# Minibinder design against a DUF1641 domain-containing protein

The target is a DUF1641 domain-containing protein from Pseudomonadota.

Target sequence: MIEPQHAQQIRQAQAGLINLVVQATQNPETRRELEPVLNQAHEAGWGELILRIRRVLEGERDTSLLQGLDDEDTVILTAILAGLQDPSTLPNPEQSGDPAQAAPGLAQMIHGAAHGDAQSLHWLSQMAEQMSRAGGDMARLGGITKRLVDGERDPDVLCRGMDAQGESLVLSILSELGKLEHH

Starting binder: SKLKEKIYRIAKIVVKLKGKSSKVAKAFLSLVKSKYKKELKKVEEEGDDEDEKVIIFFLRFLDLLEYFFSSQ

Backbone model:
Amino acid sequence: MIEPQHAQQIRQAQAGLINLVVQATQNPETRRELEPVLNQAHEAGWGELILRIRRVLEGERDTSLLQGLDDEDTVILTAILAGLQDPSTLPNPEQSGDPAQAAPGLAQMIHGAAHGDAQSLHWLSQMAEQMSRAGGDMARLGGITKRLVDGERDPDVLCRGMDAQGESLVLSILSELGKLEHH
Amino acid sequence: SKLKEKIYRIAKIVVKLKGKSSKVAKAFLSLVKSKYKKELKKVEEEGDDEDEKVIIFFLRFLDLLEYFFSSQ
């Protein structure tokens, strides 16, 4: 049995998925957009949850759909069923980004790579490659990753061409690197 | 390792989905994050240090993607 506060945290974290499934029962365009997510999540190993979501999309509403799911998936599917019955129960999907959540981990990888940790360098290189394919400030961050490992710390050089979202993250990364470099 | 290959595949999918629909990509990203946080706890209890490191690096990448996806 999952604690009510934990269940609320799961509903909030999965608000986007919950709302999309509910919308997809009523909107063919949303249903079409959701299909790649369902396929990829199923192939990733989460087929029990995905098969139940597909049954909901086909019109099933009975709480017997919940049998056999783990606690977190049960919270997700319960919130979907509740939202179909009463849309006011749907969690708000809007979230704003906080660079303080992403910057420490990336700084630790940069610091590790700069100090000879081969795993940090490998993972950072793979991340930079994926980021470069995404365009925008994400691609610009991918492009400065080697400069950061090599010791570049000038924000004017590093933020060149970025808008506010990229600049805010780079400044946070530099702040975290400063902490690591001074022990 | 099979875990590394799976994780690279998922990372490529998340980035690709971003190009098609921000809402869809964010929903998939949030599900992946939740599932691998649970997997991290399991791997920590089992004492598999290599898999623990791989999952930690992956979750760091997902936090980065979540940041960039949140403004779109």
């Amino acid at each position: 049995m999952i604690e009510p506060q934990h269940a609320q945290q799961i509903r909030q974290a999965q608000a986007g998925l919950i709302n999309l499934v509910v919308q997809a029962t009523q909107n063919p365009e949303t249903r079409r957009e959701l299909e790649p997510v369902l396929n990829q999540a199923h192939e990733a190993g989460w087929g029990e949850l995905i098969l139940r979501i597909r049954r909901v999309l086909e019109g099933e509403r009975d709480t017997s759909l919940l049998q056999g799911l783990d606690d977190e998936d049960t919270v997700i599917l319960t919130a979907i069923l509740a939202g179909l019955q009463d849309p006011s129960t749907l969690p708000n999907p809007e979230q704003s980004g906080d660079p303080a959540q992403a910057a420490p981990g990336l700084a630790q990888m940069i610091h590790g790579a700069a100090h000879g940790d081969a795993q940090s360098l490998h993972w950072l290189s793979q991340m930079a490659e994926q980021m470069s394919r995404a365009g925008g400030d994400m691609a610009r961050l991918g492009g400065i990753t080697k400069r950061l490992v090599d010791g570049e710390r000038d924000p004017d050089v590093l933020c060149r061409g970025m808008d506010a979202q990229g600049e805010s993250l780079v400044l946070s990364i530099l702040s975290e690197l400063g902490k690591l470099e001074h022990h | 390792s099979k875990l590394k290959e799976k994780i690279y595949r998922i990372a490529k999918i998340v980035v690709k989905l971003k190009g098609k629909s921000s809402k869809v990509a964010k929903a998939f990203l949030s599900l992946v994050k939740s599932k691998y946080k649970k997997e991290l706890k399991k791997v920590e209890e089992e004492g598999d240090d290599e898999d623990e490191k791989v999952i930690i690096f992956f979750l760091r990448f997902l936090d980065l993607l979540e940041y960039f996806f949140s403004s779109q």

All structures and changes in binding described here are computational predictions, not laboratory observations.

## Binder helices 2 and 3

The first design makes the binder mutations I10P, F28H and F57Y, and the predicted effect is negative. Binder F28 lies against target V37, Q40 and A41; histidine adds a hydrogen bond to Q40 but loses A41. Y57 keeps target M109 and W123 and adds Q119. P10 trades a faint contact with target A44 for W123, while binder K6 loses its hydrogen bond to the A44 backbone. Proline may disturb helix 1, though its share of the loss is unknown. The starting binder remains the incumbent.

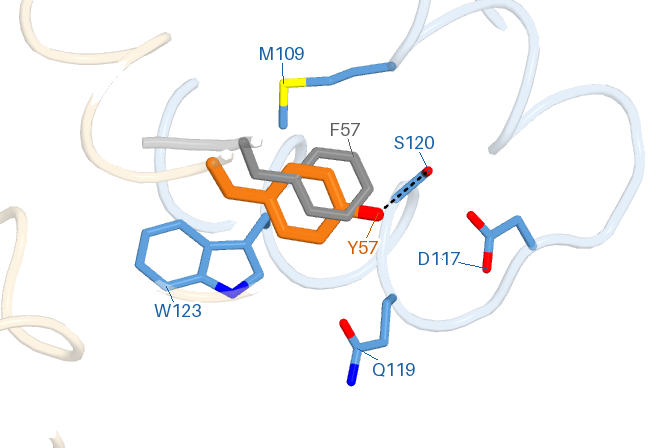
Binder F57Y, with the old side chain in gray, the new one in orange, and target residues including M109, Q119 and W123 in blue. Dashes in these pictures mark polar contacts in a single prediction; the text counts only contacts that most of the models share.

Pairing F28D with L64F has a strongly negative predicted effect. The binder cannot be placed reliably, so only the old contacts offer clues. Aspartate would bring charge to the largely nonpolar patch around target V37, and phenylalanine might crowd the spot where binder L64 meets target M131 and L141.

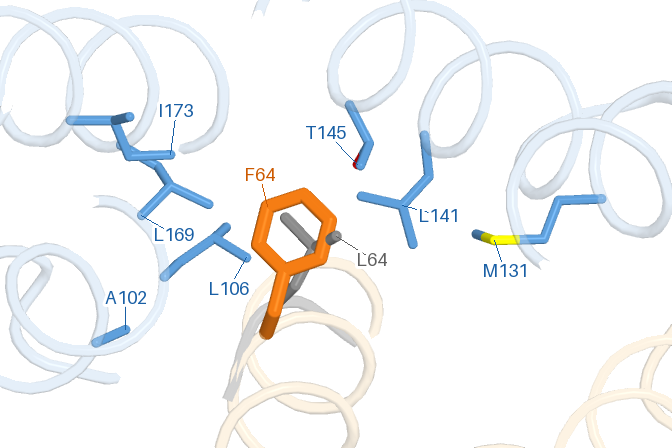
Binder L64F near target L106, M131 and L141.

For F28R, L65A and F68A, the predicted effect is again strongly negative, and the binding geometry is uncertain. In the incumbent, binder L65 touches target M138, and F68 spans D137, M138, L141, Q165 and L169. The alanines remove much of that hydrophobic surface while arginine puts charge at position 28; either could be costly.

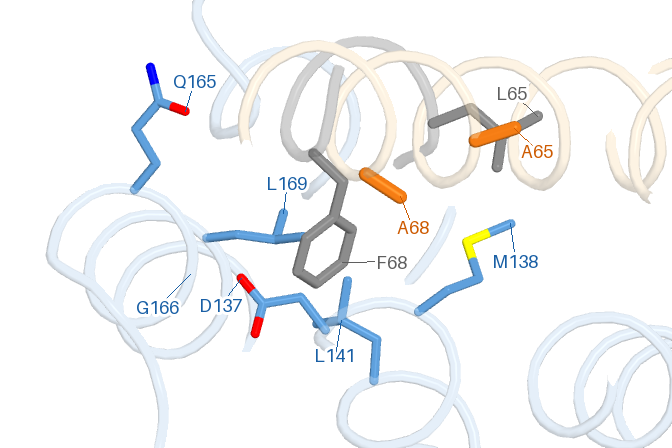
Binder F68A and L65A beside target M138, L141, Q165 and L169.

K23R, F28E and S30D together give a large negative predicted effect. Binder K23 only grazes target L20, whereas R23 rests on it, hydrogen-bonds to Q23 and forms a salt bridge with E33. D30 keeps the backbone hydrogen bond to target Q14 and adds bonds to the G16 and L17 backbone. E28, however, retains only target V37, and binder K6 leaves A44. The added polar bonds apparently cannot offset the lost packing.

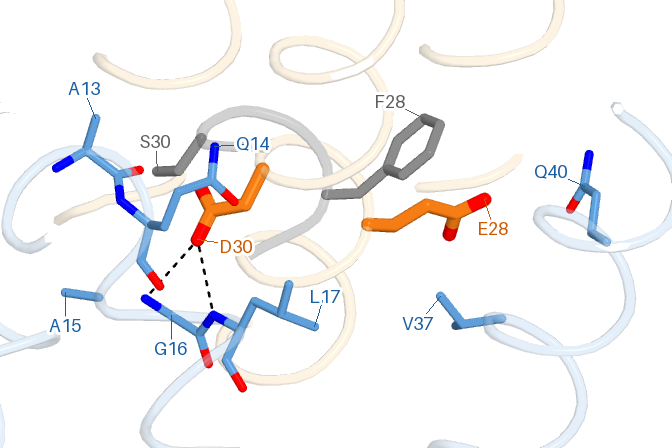
Binder S30D and F28E with target Q14, G16, L17, V37 and Q40.

## The target's Q130 and M138 surface

With Y8L and F61Y, the predicted effect is positive. In helix 3, Y61 preserves the phenylalanine's contacts with target M127 and M131, adds Q130 and M138, and hydrogen-bonds to the Q130 backbone. Tyrosine plausibly suits this spot because its ring covers the methionines while its hydroxyl finds a polar partner. In helix 1, L8 gives up target H122, W123 and Q126 for Q130. Neither mutation is tested alone, and both carry forward in the new incumbent.

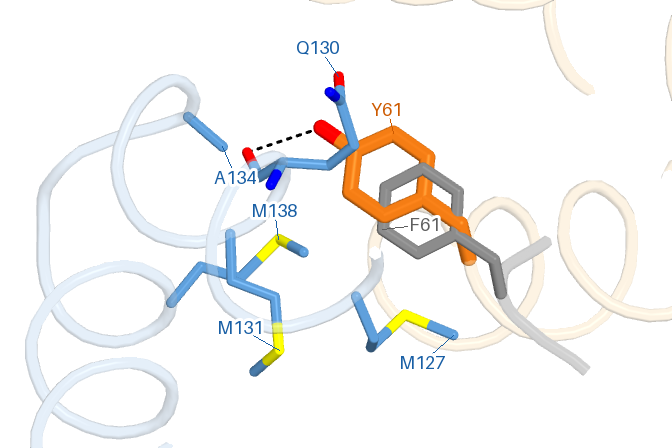
Binder F61Y among target M127, Q130, M131 and M138.

The predicted effect of S34L with L65R is strongly negative. In the incumbent, binder S34 just brushes target Q14 and E72; leucine contacts both, along with target I10. R65 still meets target M138, but a charged group may suit methionine less well than leucine does. Binder K6 also loses target A44, and L8 loses Q130.

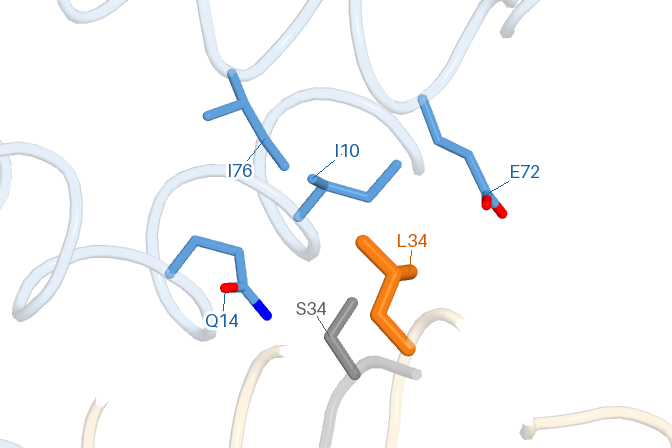
Binder S34L beside target I10, Q14 and E72.

Combining L65Y and F68K is also strongly negative in its predicted effect, and no dependable complex emerges. Both original residues touch target M138, with binder F68 also reaching D137, Q165, G166 and L169. Lysine probably cannot replace that broad aromatic surface, although the larger tyrosine at position 65 could contribute too.

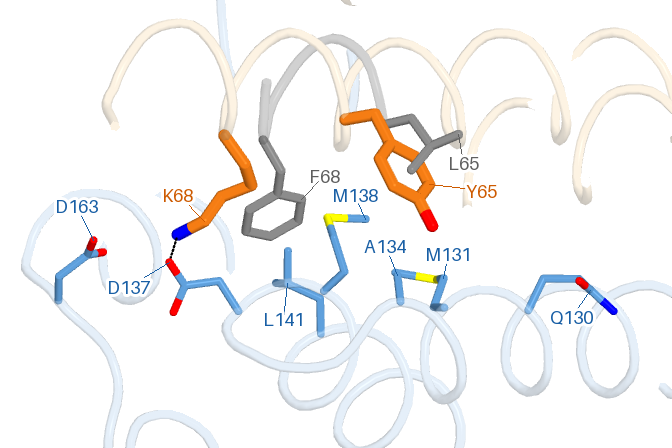
Binder F68K and L65Y near target D137, M138 and L141.

## Contacts with target W46 and Q108

S21D and K35Y produce a large negative predicted effect. Binder K35 lies against target W46 and forms a salt bridge with D73; tyrosine keeps only the tryptophan contact. In the binder's loop, D21 places a negative charge close to target E33, which serine had merely skimmed. Both changes look electrostatically unfavorable beside these acidic residues. Binder R60 also loses its hydrogen bond to target Q108.

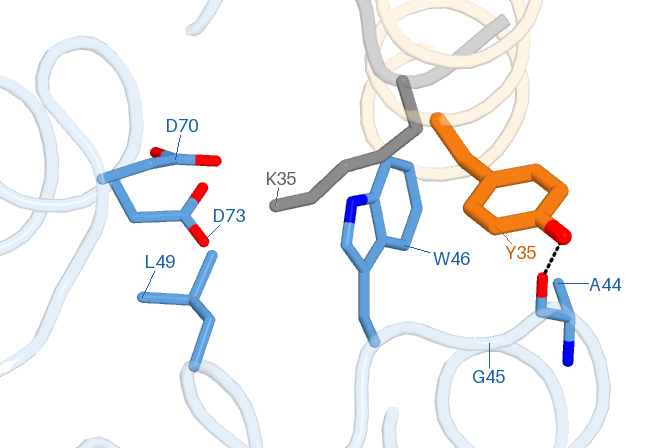
Binder K35Y near target W46, D70 and D73.

The next design introduces R60I and reverses an earlier mutation with Y61F, for a negative predicted effect. Binder I60 still touches target G105 and M109, but its side chain cannot make arginine's hydrogen bond to Q108. F61 keeps target M127 and M131 while losing M138 and the bond to Q130. This suggests that the polar tips of R60 and Y61 are useful, without separating their contributions.

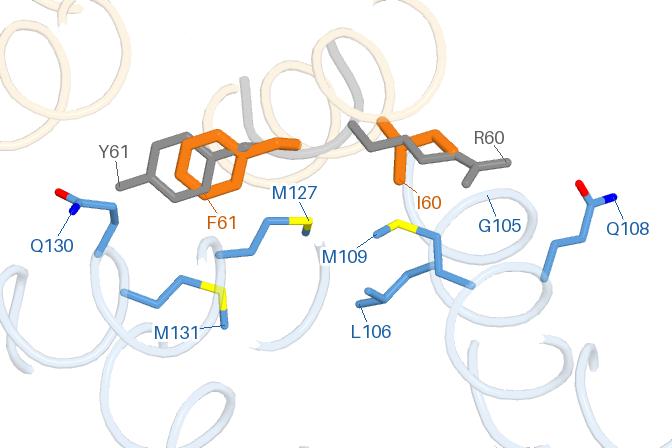
Binder Y61F and R60I with target Q108, M109, M127, Q130 and M131.

When L31F, R60Y and F69Q are combined, the predicted effect is strongly negative. Binder F31 adds target Q14 and L49 to leucine's contacts with L17 and W46. Y60 retains only target G105, losing M109 and the Q108 hydrogen bond, and binder Y61 loses its bond to Q130. Position 69 has no consistent target contact before or after. Losses along helix 3 may outweigh anything the larger ring at position 31 offers.

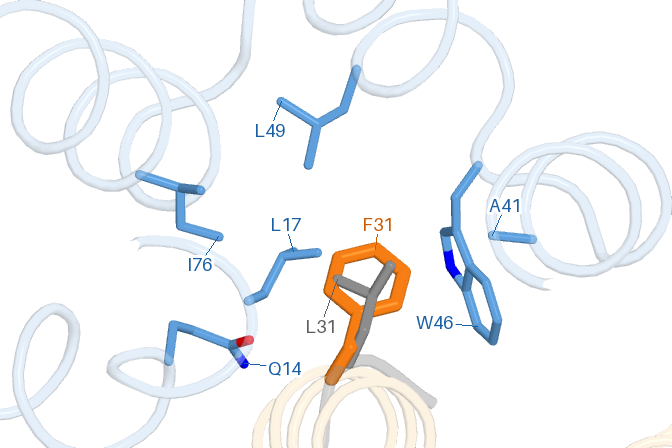
Binder L31F among target Q14, L17, W46 and L49.

L31I with Y61L likewise has a strongly negative predicted effect. Binder I31 keeps target L17 and gains L49 and a backbone hydrogen bond to Q14, but no longer reaches W46. L61 touches target M127 and Q130, yet loses M131, M138 and tyrosine's hydrogen bond. Hydrophobic character alone seems insufficient here, with shape and reach probably mattering as well.

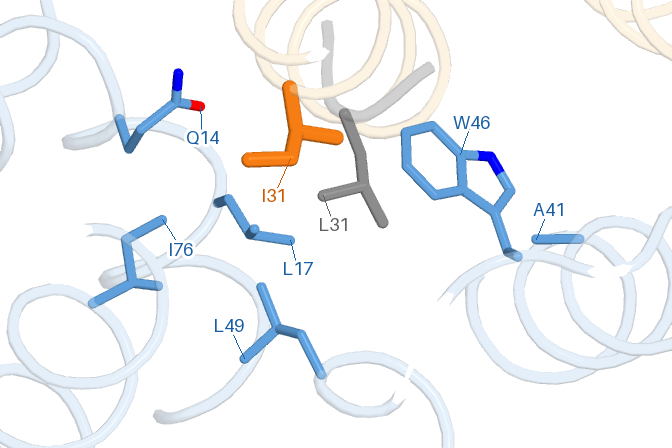
Binder L31I beside target Q14, L17, W46 and L49.

## The target's V37 and W123 patches

For K23R, F28M and F57L, the predicted effect is large and negative. Binder R23 again forms a salt bridge with target E33, and hydrogen-bonds to Q23 and T30. M28 keeps target V37 but exchanges Q40 and A41 for L38 and W46. L57 stays on target W123, trading Q126 and M127 for M109, Q119 and S120. Binder K6 loses target A44. Flexible methionine may not seat helix 2 as phenylalanine does, though the many new contacts leave the size of the loss unexplained.

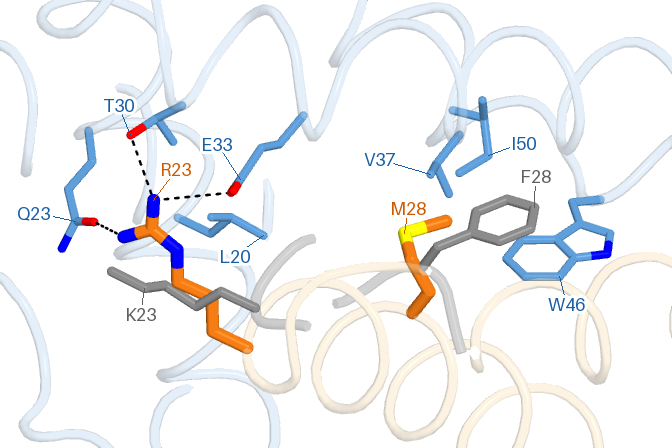
Binder F28M and K23R with target Q23, T30, E33, V37 and W46.

A design carrying F28A and V54L shows a strongly negative predicted effect. Binder A28 is left with a marginal contact to target V37 and none to Q40 or A41, while L54 touches target W123 just as valine does. Binder K6 again leaves target A44. The missing ring is the likelier cause, consistent with the other substitutions at position 28.

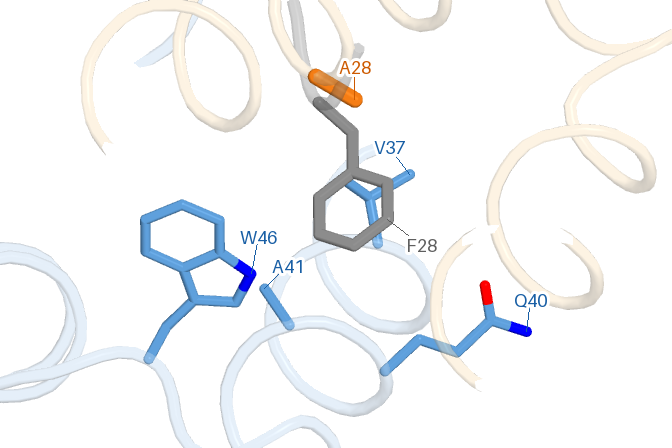
Binder F28A facing target V37, Q40 and A41.

The predicted effect of K53Q, F57N and L64V is about neutral, so the incumbent stays. Binder Q53 loses lysine's contact with target W123. N57 keeps W123 and exchanges target Q126 and M127 for M109. V64 touches target L106 in place of A102, M127, M131 and M138. Binder Y61 loses its bond to Q130, while I7 and L8 gain target W123 and K4 gains H122. Helix 1 may be compensating, and the original side chains at these mutated positions appear dispensable in this combination.

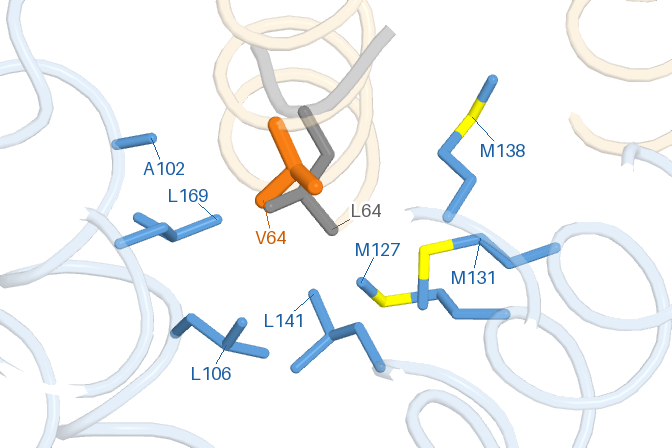
Binder L64V near target A102, L106, M127, M131 and M138.

V15I, S30G and V54D yield a positive predicted effect. Binder D54 keeps valine's contact with target W123 and adds hydrogen bonds to Q119 and W123, plausibly because a carboxylate can accept bonds from both amide and indole NH groups. I15 moves from target A134 to Q130, and G30 preserves the backbone hydrogen bond to target Q14, which needs no side chain. Binder K4, I7 and L8 gain contacts around target H122 and W123. The improvement belongs to the combination, and all three mutations are kept.

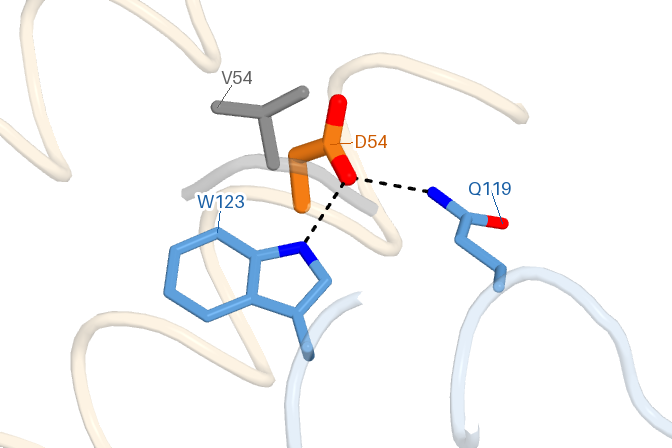
Binder V54D beside target Q119 and W123.

## The whole interface

The best design overall carries Y8L, V15I, S30G, V54D and F61Y. It is predicted to bind better than the starting binder, and its interface is modelled with confidence.

Final binder: SKLKEKILRIAKIVIKLKGKSSKVAKAFLGLVKSKYKKELKKVEEEGDDEDEKDIIFFLRYLDLLEYFFSSQ

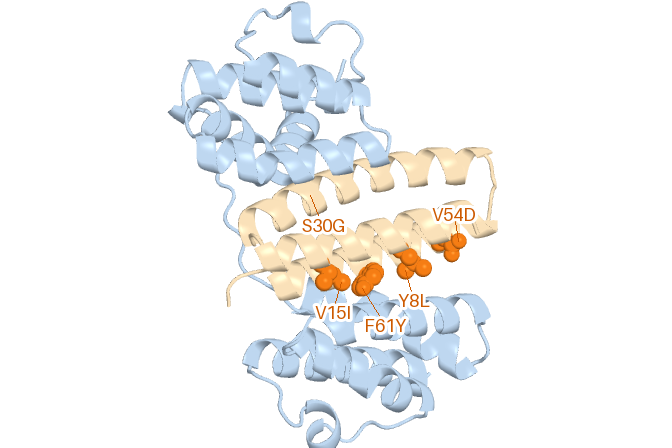
The final complex, with the target in pale blue, the binder in pale orange and side chains that differ from the start as orange spheres.

The predictions favor keeping the binder's main hydrophobic contacts, although every inference rests on grouped mutations. On helix 2, that means phenylalanine at 28 against target V37, Q40 and A41, and leucine at 31 against L17 and W46. On helix 3, it means leucine at 65 and phenylalanine at 68 over target M138 and its neighbors. Positions 57 and 64 can tolerate smaller residues in at least one combination.

Around these contacts, the predictions favor side chains that both pack and make a polar bond: binder K35 with target W46 and D73, D54 with Q119 and W123, R60 with M109 and Q108, and Y61 with M127, M131 and Q130. The better designs also retain the hydrogen bond from binder K6 to the target's A44 backbone.

The predictions argue against replacing binder F28, putting charge or alanine at 65 and 68, placing an acid near target E33, or introducing proline into helix 1. Extra bonds at the margins, such as those from binder R23, do not rescue the predicted binding of designs that give up F28.